# Nanobody mutants against a Bacteroidales GIY-YIG nuclease family protein

Target sequence: MKVYSLIFKGYWRDENRSGIPSVSGIYLVYRCKYNPDSDTVSLIEILYIGQAQNLNERHINHERRSDFLRQCKAGETLCYSVAEVNSPDLNVVENALIFAQKPPLNDKYKDGFNYDASEFHLEGRCNLMKHTDFTIK

Starting nanobody, numbered sequentially like the target: QVKLQESGGGLVQPGGSLRLSCASSVPISIFNNMGWYRQAPGKQRELVAGINDLGYTNYADSVKGRFTISRDDAKNTVFLQMNSLTTEDTAVYYCNANVAREGDGTNYWGQGTQVTVSS

Folding the sequences together gives this model.
Amino acid sequence: MKVYSLIFKGYWRDENRSGIPSVSGIYLVYRCKYNPDSDTVSLIEILYIGQAQNLNERHINHERRSDFLRQCKAGETLCYSVAEVNSPDLNVVENALIFAQKPPLNDKYKDGFNYDASEFHLEGRCNLMKHTDFTIK
Amino acid sequence: QVKLQESGGGLVQPGGSLRLSCASSVPISIFNNMGWYRQAPGKQRELVAGINDLGYTNYADSVKGRFTISRDDAKNTVFLQMNSLTTEDTAVYYCNANVAREGDGTNYWGQGTQVTVSS
């Protein structure tokens, strides 16, 4: 059984998305509120989970960004977390995380896992993920 | 130094109730997120319930309708009301708090409190 370990880094606010690393991996799109007095974000909801061969390029030119912004209420914005994942593993990891989390804006992979049984460990900046250590069959 | 202390665990029969408390050594208003995780023997840690500094809550599917998370900023405490307990709820329950800074955030964990549901 394959074991996948992800270390999430974040949270980049949308206006600072150009700072996201240029690596392959998985990303979480959050609805959040920025707190300027403390320089923190209040995480409200994970809207979407996706993958990219280059996480930086994906966030600069994301086709769904206007859809994500429409979920934000007044005073809210988007922020992001990312985990580096090698390119051959992107599809299996994305499927697993979407199936486990079922974010409202994801269409694919909510109903099943299409790969061999696998074990997942998530750490770091992935607050609001429902499952951080799990096995999917 | 931030310290989180859980209390309220113990032995309870199925169908019973418990209320867990997580007392913070600092005002809980500094945390963007607080929550409860649990870990049963031989199982992996899972999120049970979370609450953010705006009052938004989230729950694991297995506890929705049975568990309620709440916060009392004046007491620097987060609570987990657990009703209709089953043997599947037996675990060590951990309090978690997070300061979510852009680029890097800090997580704090308590030492855990045992909840045992047995007939």

All structures and effects reported here came from computation and remain unverified by experiment.

## Asn32→Phe/Asn58→Leu/Gly103→Tyr

In the starting nanobody, Asn32 (CDR1) hydrogen-bonded to target Thr40 and lay against Val41. Asn58 (CDR2) grazed target Leu128, and Gly103 (CDR3) formed a backbone hydrogen bond with target Gly10. The mutant was predicted to bind far less avidly than the starting design, which remained the template, or best design so far. It could not be placed reliably on the target, and no single change could be blamed.

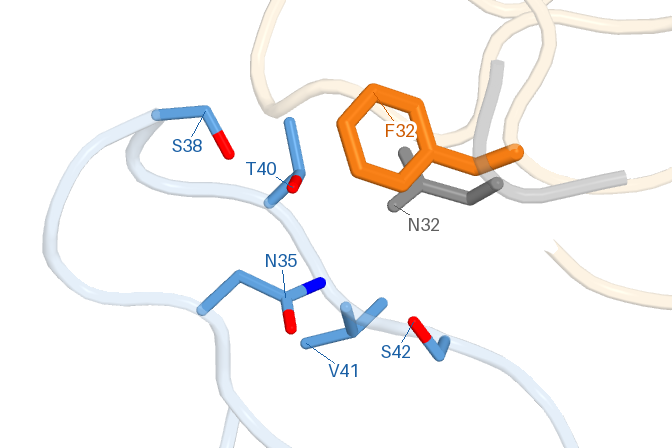
Asn32→Phe near target Thr40, Val41 and Ser42, with the old side chain gray, the new one orange and target residues blue. Each close-up shows one of several predicted models, with close polar atoms joined by dashes; the text goes by what most predictions agree on, which may be fewer bonds.

## Asp53→Pro

Asp53 (CDR2) hydrogen-bonded to target Ser42. With proline, predicted binding strength shrank sharply. No dependable pose emerged, perhaps because proline lacks a polar side chain and constrains the loop.

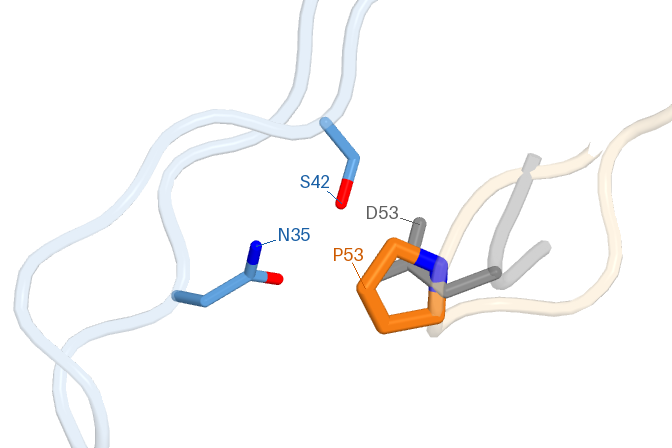
Asp53→Pro with target Asn35 and Ser42.

## Gly105→Val

The backbone of Gly105 (CDR3) hydrogen-bonded to target Arg125. The computed effect of valine on binding was unfavorable. The pose became uncertain, and a branched side chain may have hindered this close backbone approach.

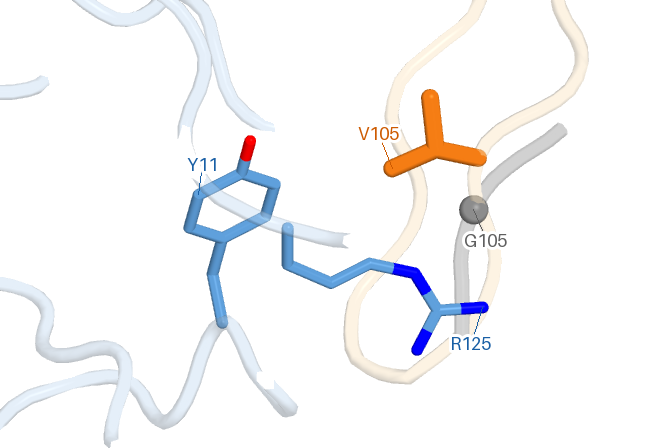
Gly105→Val with target Tyr11 and Arg125.

## Asp53→Leu

Leucine replaced the aspartate that bonded to target Ser42. Taken on its own, this change appeared to strongly disfavor binding in the model. The complex was again poorly defined, suggesting, as with proline, that the serine hydroxyl needed a polar partner.

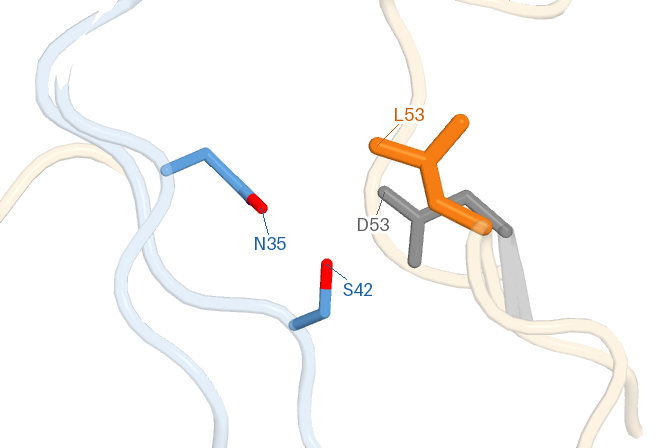
Asp53→Leu beside target Asn35 and Ser42.

## Asp53→Asn

The same partner of target Ser42 was changed to its neutral amide. This mutant was expected to bind far more avidly than the template, and replaced it.

Asn53 kept the Ser42 bond, while binder Asn32 gained hydrogen bonds to Ser42 and the Val41 backbone. Binder Asn98 drew back from target Asn127, and Arg101 from target Ser38 and Thr40. The richer polar network around Ser42 may have outweighed these losses.

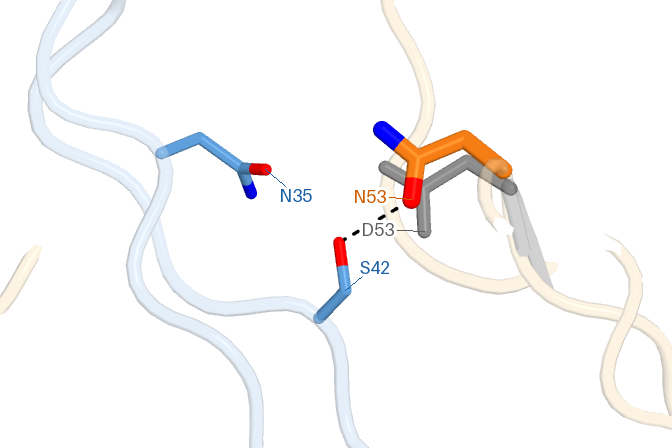
Asp53→Asn next to target Asn35 and Ser42.

## Tyr56→Pro/Glu102→Asp/Gly103→Arg

Tyr56 (CDR2) rested on target Ile44 and hydrogen-bonded to Glu76. Glu102 (CDR3) touched target Trp12, bonded to Asn16 and formed a salt bridge with Arg13, while Gly103 paired with the target Gly10 backbone. Predicted binding strength fell steeply, and the template was kept.

Pro56 made no lasting contact. Asp102 retained the polar bonds but sat near the like-charged target Asp39, and Arg103 met target Trp12 and the Tyr11 backbone. Losing the tyrosine was a plausible cause, though it was not isolated.

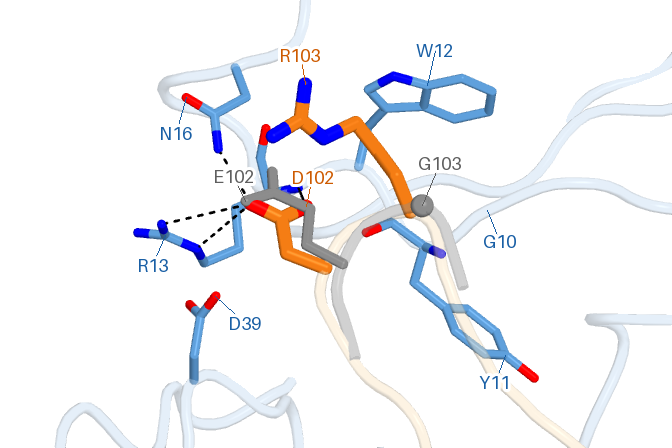
Glu102→Asp and Gly103→Arg among target Gly10, Tyr11, Trp12, Arg13, Asn16 and Asp39.

## Leu54→Gly/Asn98→Leu/Asn107→Asp

Leu54 (CDR2) lay against target Lys33 and Ser42. In CDR3, Asn98 grazed target Asn127, and Asn107 hydrogen-bonded to the target Gly124 backbone. The computed verdict on binding was strongly favorable, and all three changes joined Asn53 in the template.

Gly54 gave up its contacts, but Leu98 nestled against target Tyr11, Leu43 and Asn127. Asp107 formed a salt bridge with target Arg125, and binder Asn96 gained a hydrogen bond to Asn127. Better nonpolar packing and charge pairing probably helped, although their shares could not be separated.

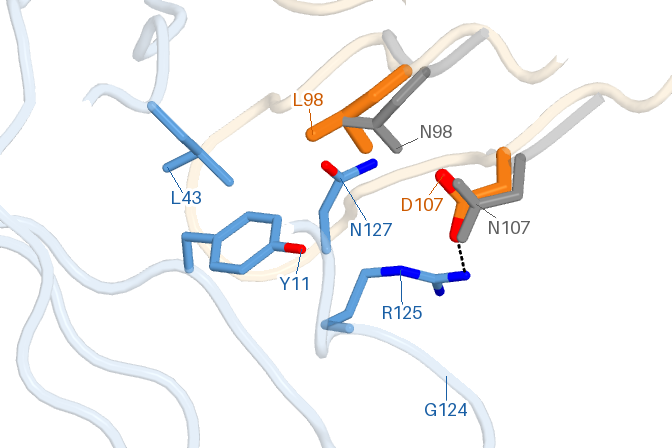
Asn98→Leu and Asn107→Asp with target Tyr11, Leu43, Gly124, Arg125 and Asn127.

## Asp107→Ser

This change removed the carboxylate paired with target Arg125. By itself it appeared binding-neutral in the model, and Asp107 was retained. Ser107 held no stable contact, but binder Asp104 took up a salt bridge with Arg125, which may have compensated.

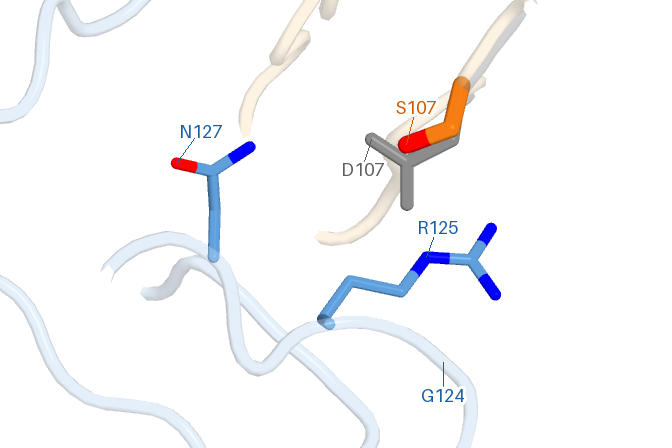
Asp107→Ser near target Gly124, Arg125 and Asn127.

## Asn32→Ser

Asn32 hydrogen-bonded to target Thr40, Ser42 and the Val41 backbone. The serine mutant was predicted to bind less avidly than the template. It kept only the bond to Val41, presumably because the shorter side chain could not span the site as the amide did.

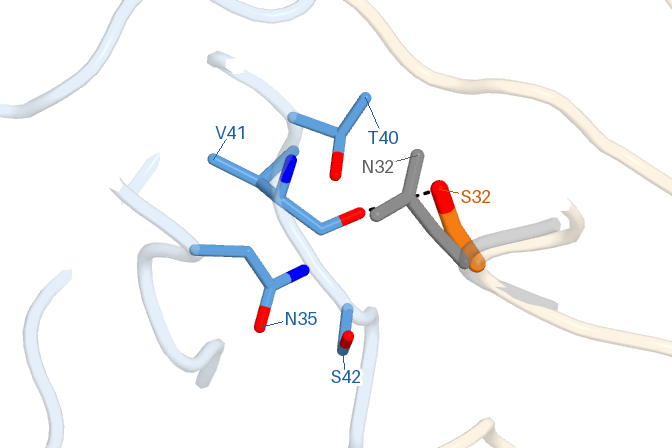
Asn32→Ser with target Asn35, Thr40, Val41 and Ser42.

## Ser29→Val

Ser29 (CDR1) had no persistent contact with the target. With valine, predicted binding strength held about steady, and the template stood. Val29 also stayed clear of the target, which likely explained the indifference.

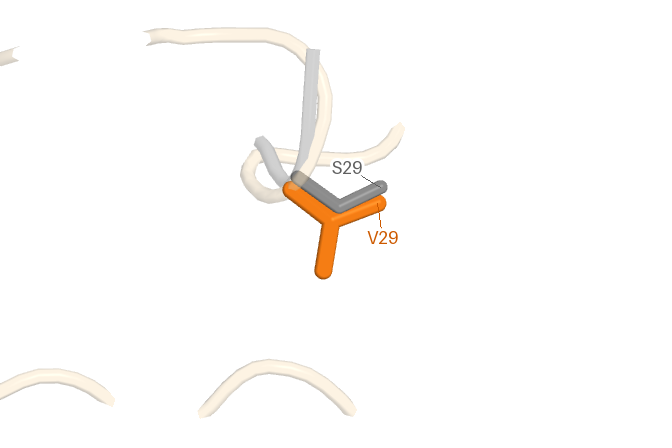
Ser29→Val, with no target residue close enough to be drawn.

## Asn58→Asp

Asn58 only brushed target Ile44 and Leu128. Aspartate was computed to be unfavorable for binding. Even these light contacts disappeared. A charge may be unwelcome beside nonpolar residues, but the contacts explained little of the loss.

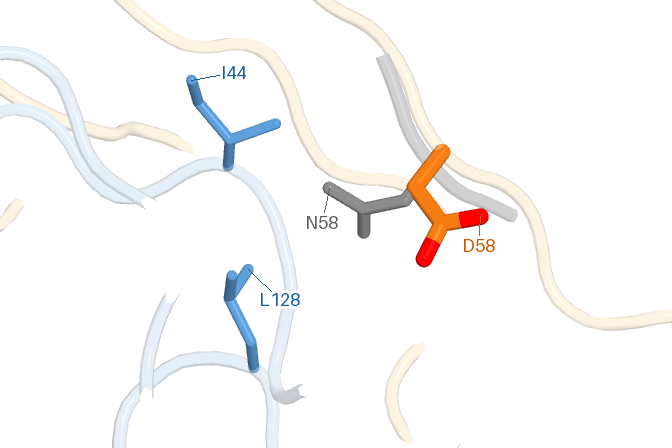
Asn58→Asp near target Ile44 and Leu128.

## Asp104→Arg

Asp104 (CDR3) formed a backbone hydrogen bond with target Gly10. On its own, the charge reversal appeared neutral for modelled binding and was not adopted. Arg104 kept the bond, suggesting that the main chain mattered more here than the charge.

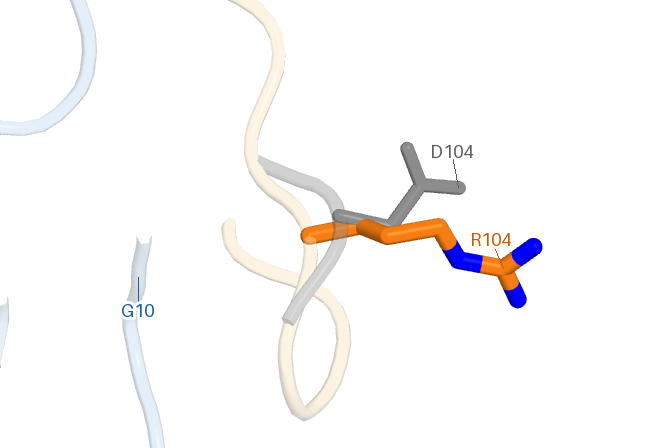
Asp104→Arg beside target Gly10.

## Asn33→Thr/Asn96→Met/Gly105→Pro

Asn33 (CDR1) lay against target Leu43 and hydrogen-bonded to its backbone. Asn96 (CDR3) bonded to target Asn127, and the Gly105 backbone to target Arg125. The mutant was expected to bind far less avidly than the template.

All three residues lost their hydrogen bonds: Thr33 and Met96 merely skimmed their partners, and Pro105, which has no backbone NH, leaned on Arg125. Binder Leu98 and Gly103 also lost their contacts with target Tyr11. Gains at binder Asn32 and Arg101 apparently could not offset this combined damage.

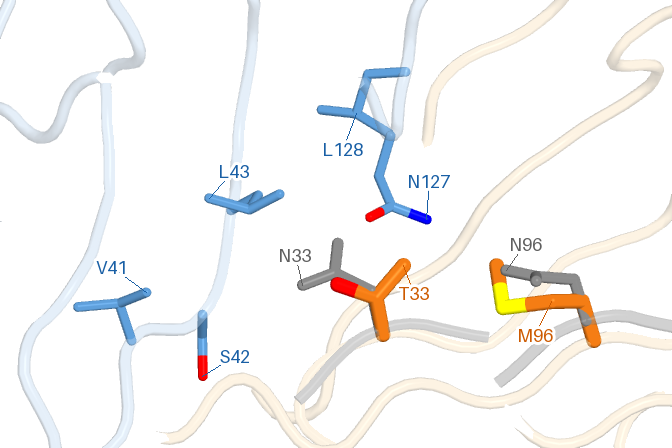
Asn33→Thr and Asn96→Met with target Val41, Ser42, Leu43, Asn127 and Leu128.

## Gly105→Leu

Leucine replaced the glycine whose backbone bonded to target Arg125. Predicted binding strength declined. Leu105 only grazed Arg125, and both the Asp107 salt bridge and the backbone bond from binder Gly103 to target Tyr11 were lost. As with valine, added bulk seemed to disturb the seating of CDR3.

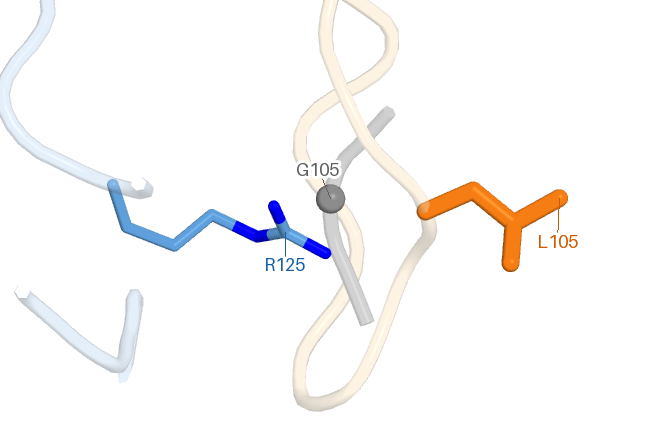
Gly105→Leu near target Arg125, with the old binder laid onto the new pose.

## Tyr56→Arg

Tyr56 covered target Ile44 and bonded to Glu76. The computed effect of arginine on binding was strongly unfavorable. Arg56 formed a salt bridge with Glu76, and binder Asp107 gained a bond to target Asn127. However, the arginine left Ile44 and approached the positive target Arg31 and Lys73, so lost packing and repulsion probably dominated.

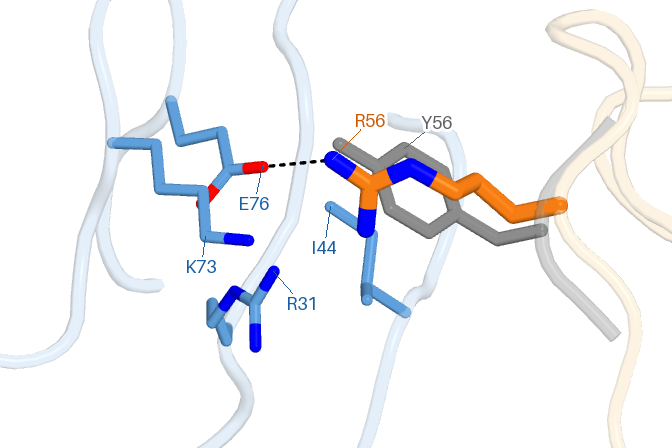
Tyr56→Arg among target Arg31, Ile44, Lys73 and Glu76.

## Asn32→Ser/Leu98→Gln/Asp104→Ala

Asn32 bonded to target Thr40, Val41 and Ser42, Leu98 sat against target Tyr11, Leu43 and Asn127, and Asp104 paired with the target Gly10 backbone. Together, the changes appeared to strongly disfavor modelled binding.

Ser32 again kept only its Val41 bond. Gln98 hydrogen-bonded to Tyr11 but left Leu43, and Ala104 lost the Gly10 bond, which binder Gly103 picked up. Binder Asn96 also lost its bond to Asn127. The drop exceeded that for Asn32→Ser alone, so the CDR3 changes likely added to it.

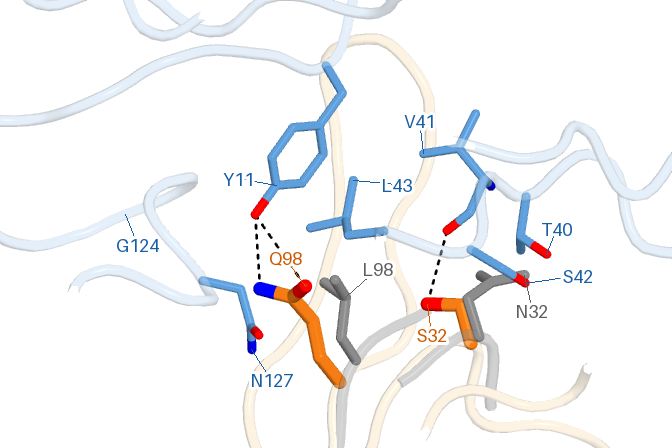
Leu98→Gln and Asn32→Ser with target Tyr11, Thr40, Val41, Ser42, Leu43, Gly124 and Asn127.

## Asn53→Asp

Asn53, bonded to target Ser42, was returned to the original aspartate. The mutant was predicted to bind about as avidly as the template, which kept Asn53. Asp53 maintained the Ser42 bond, while binder Asn32 lost its bonds to Val41 and Ser42. The earlier advantage of asparagine thus seemed to depend on the rest of the binder, for reasons the contacts did not reveal.

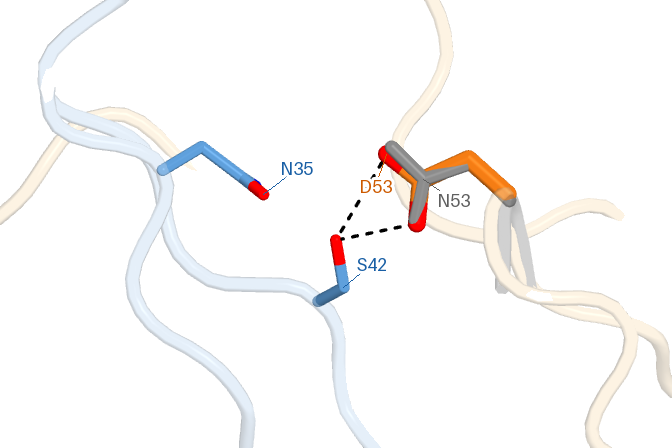
Asn53→Asp beside target Asn35 and Ser42.

## Tyr56→Val/Leu98→Asn/Arg101→Asn

Tyr56 contacted target Ile44 and Glu76, and Leu98 target Tyr11, Leu43 and Asn127. Arg101 (CDR3) lightly touched target Gly10, Tyr11, Asp39 and Thr40. Predicted binding strength shrank greatly. No reliable pose was found, possibly because two large packing side chains were removed at once.

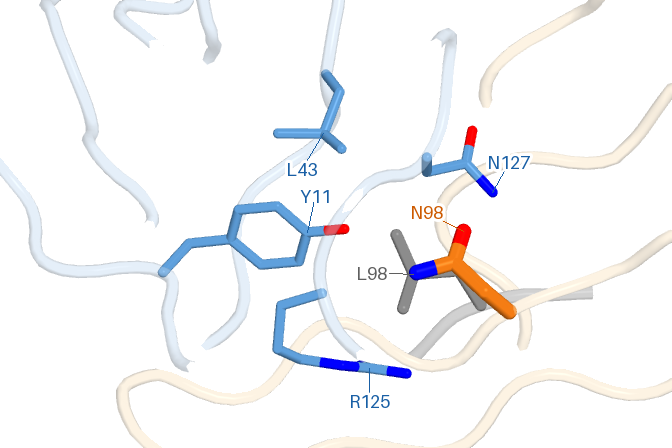
Leu98→Asn with target Tyr11, Leu43, Arg125 and Asn127.

## Final design and the target's preferences

The best design carried Asp53→Asn/Leu54→Gly/Asn98→Leu/Asn107→Asp. It had a confidently modelled interface and was predicted to bind far better than the starting nanobody.

Final sequence: QVKLQESGGGLVQPGGSLRLSCASSVPISIFNNMGWYRQAPGKQRELVAGINNGGYTNYADSVKGRFTISRDDAKNTVFLQMNSLTTEDTAVYYCNALVAREGDGTDYWGQGTQVTVSS

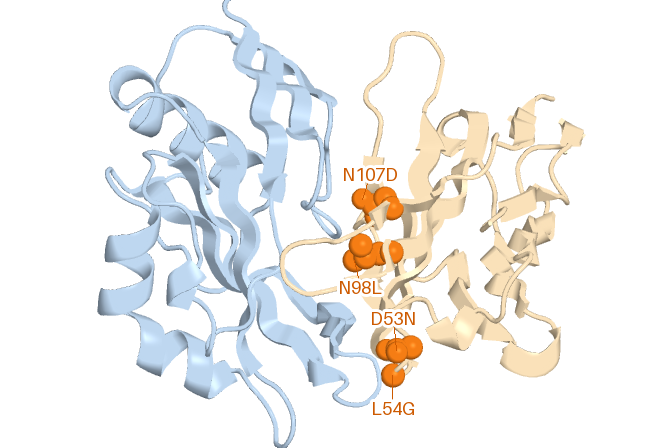
The final complex, with the target pale blue, the binder pale orange and side chains that differ from the start as orange spheres.

Along the target strand from Thr40 to Leu43, the predictions favored compact polar partners: asparagine at binder position 32 and asparagine or aspartate at 53, alongside Asn33 and Asn52. They also favored tyrosine at 56, spanning target Ile44 and Glu76, and glycine at 105, next to target Arg125. Leucine at 98 suited the patch at target Tyr11 and Leu43, although it was never tested alone.

Binder Ala100, Gly103 and Asp104 supplied backbone bonds to target Val41, Tyr11 and Gly10. Glu102 and Asp107 paired with target Arg13 and Arg125, and Asn96 with target Asn127. Framework Gln44 and Leu47 contacted the target's C-terminal stretch but were not varied.

Binder positions 29, 104 and 107 tolerated the single changes tried. The predictions argued against serine at 32, proline or leucine at 53, arginine at 56, aspartate at 58 and bulky side chains at 105.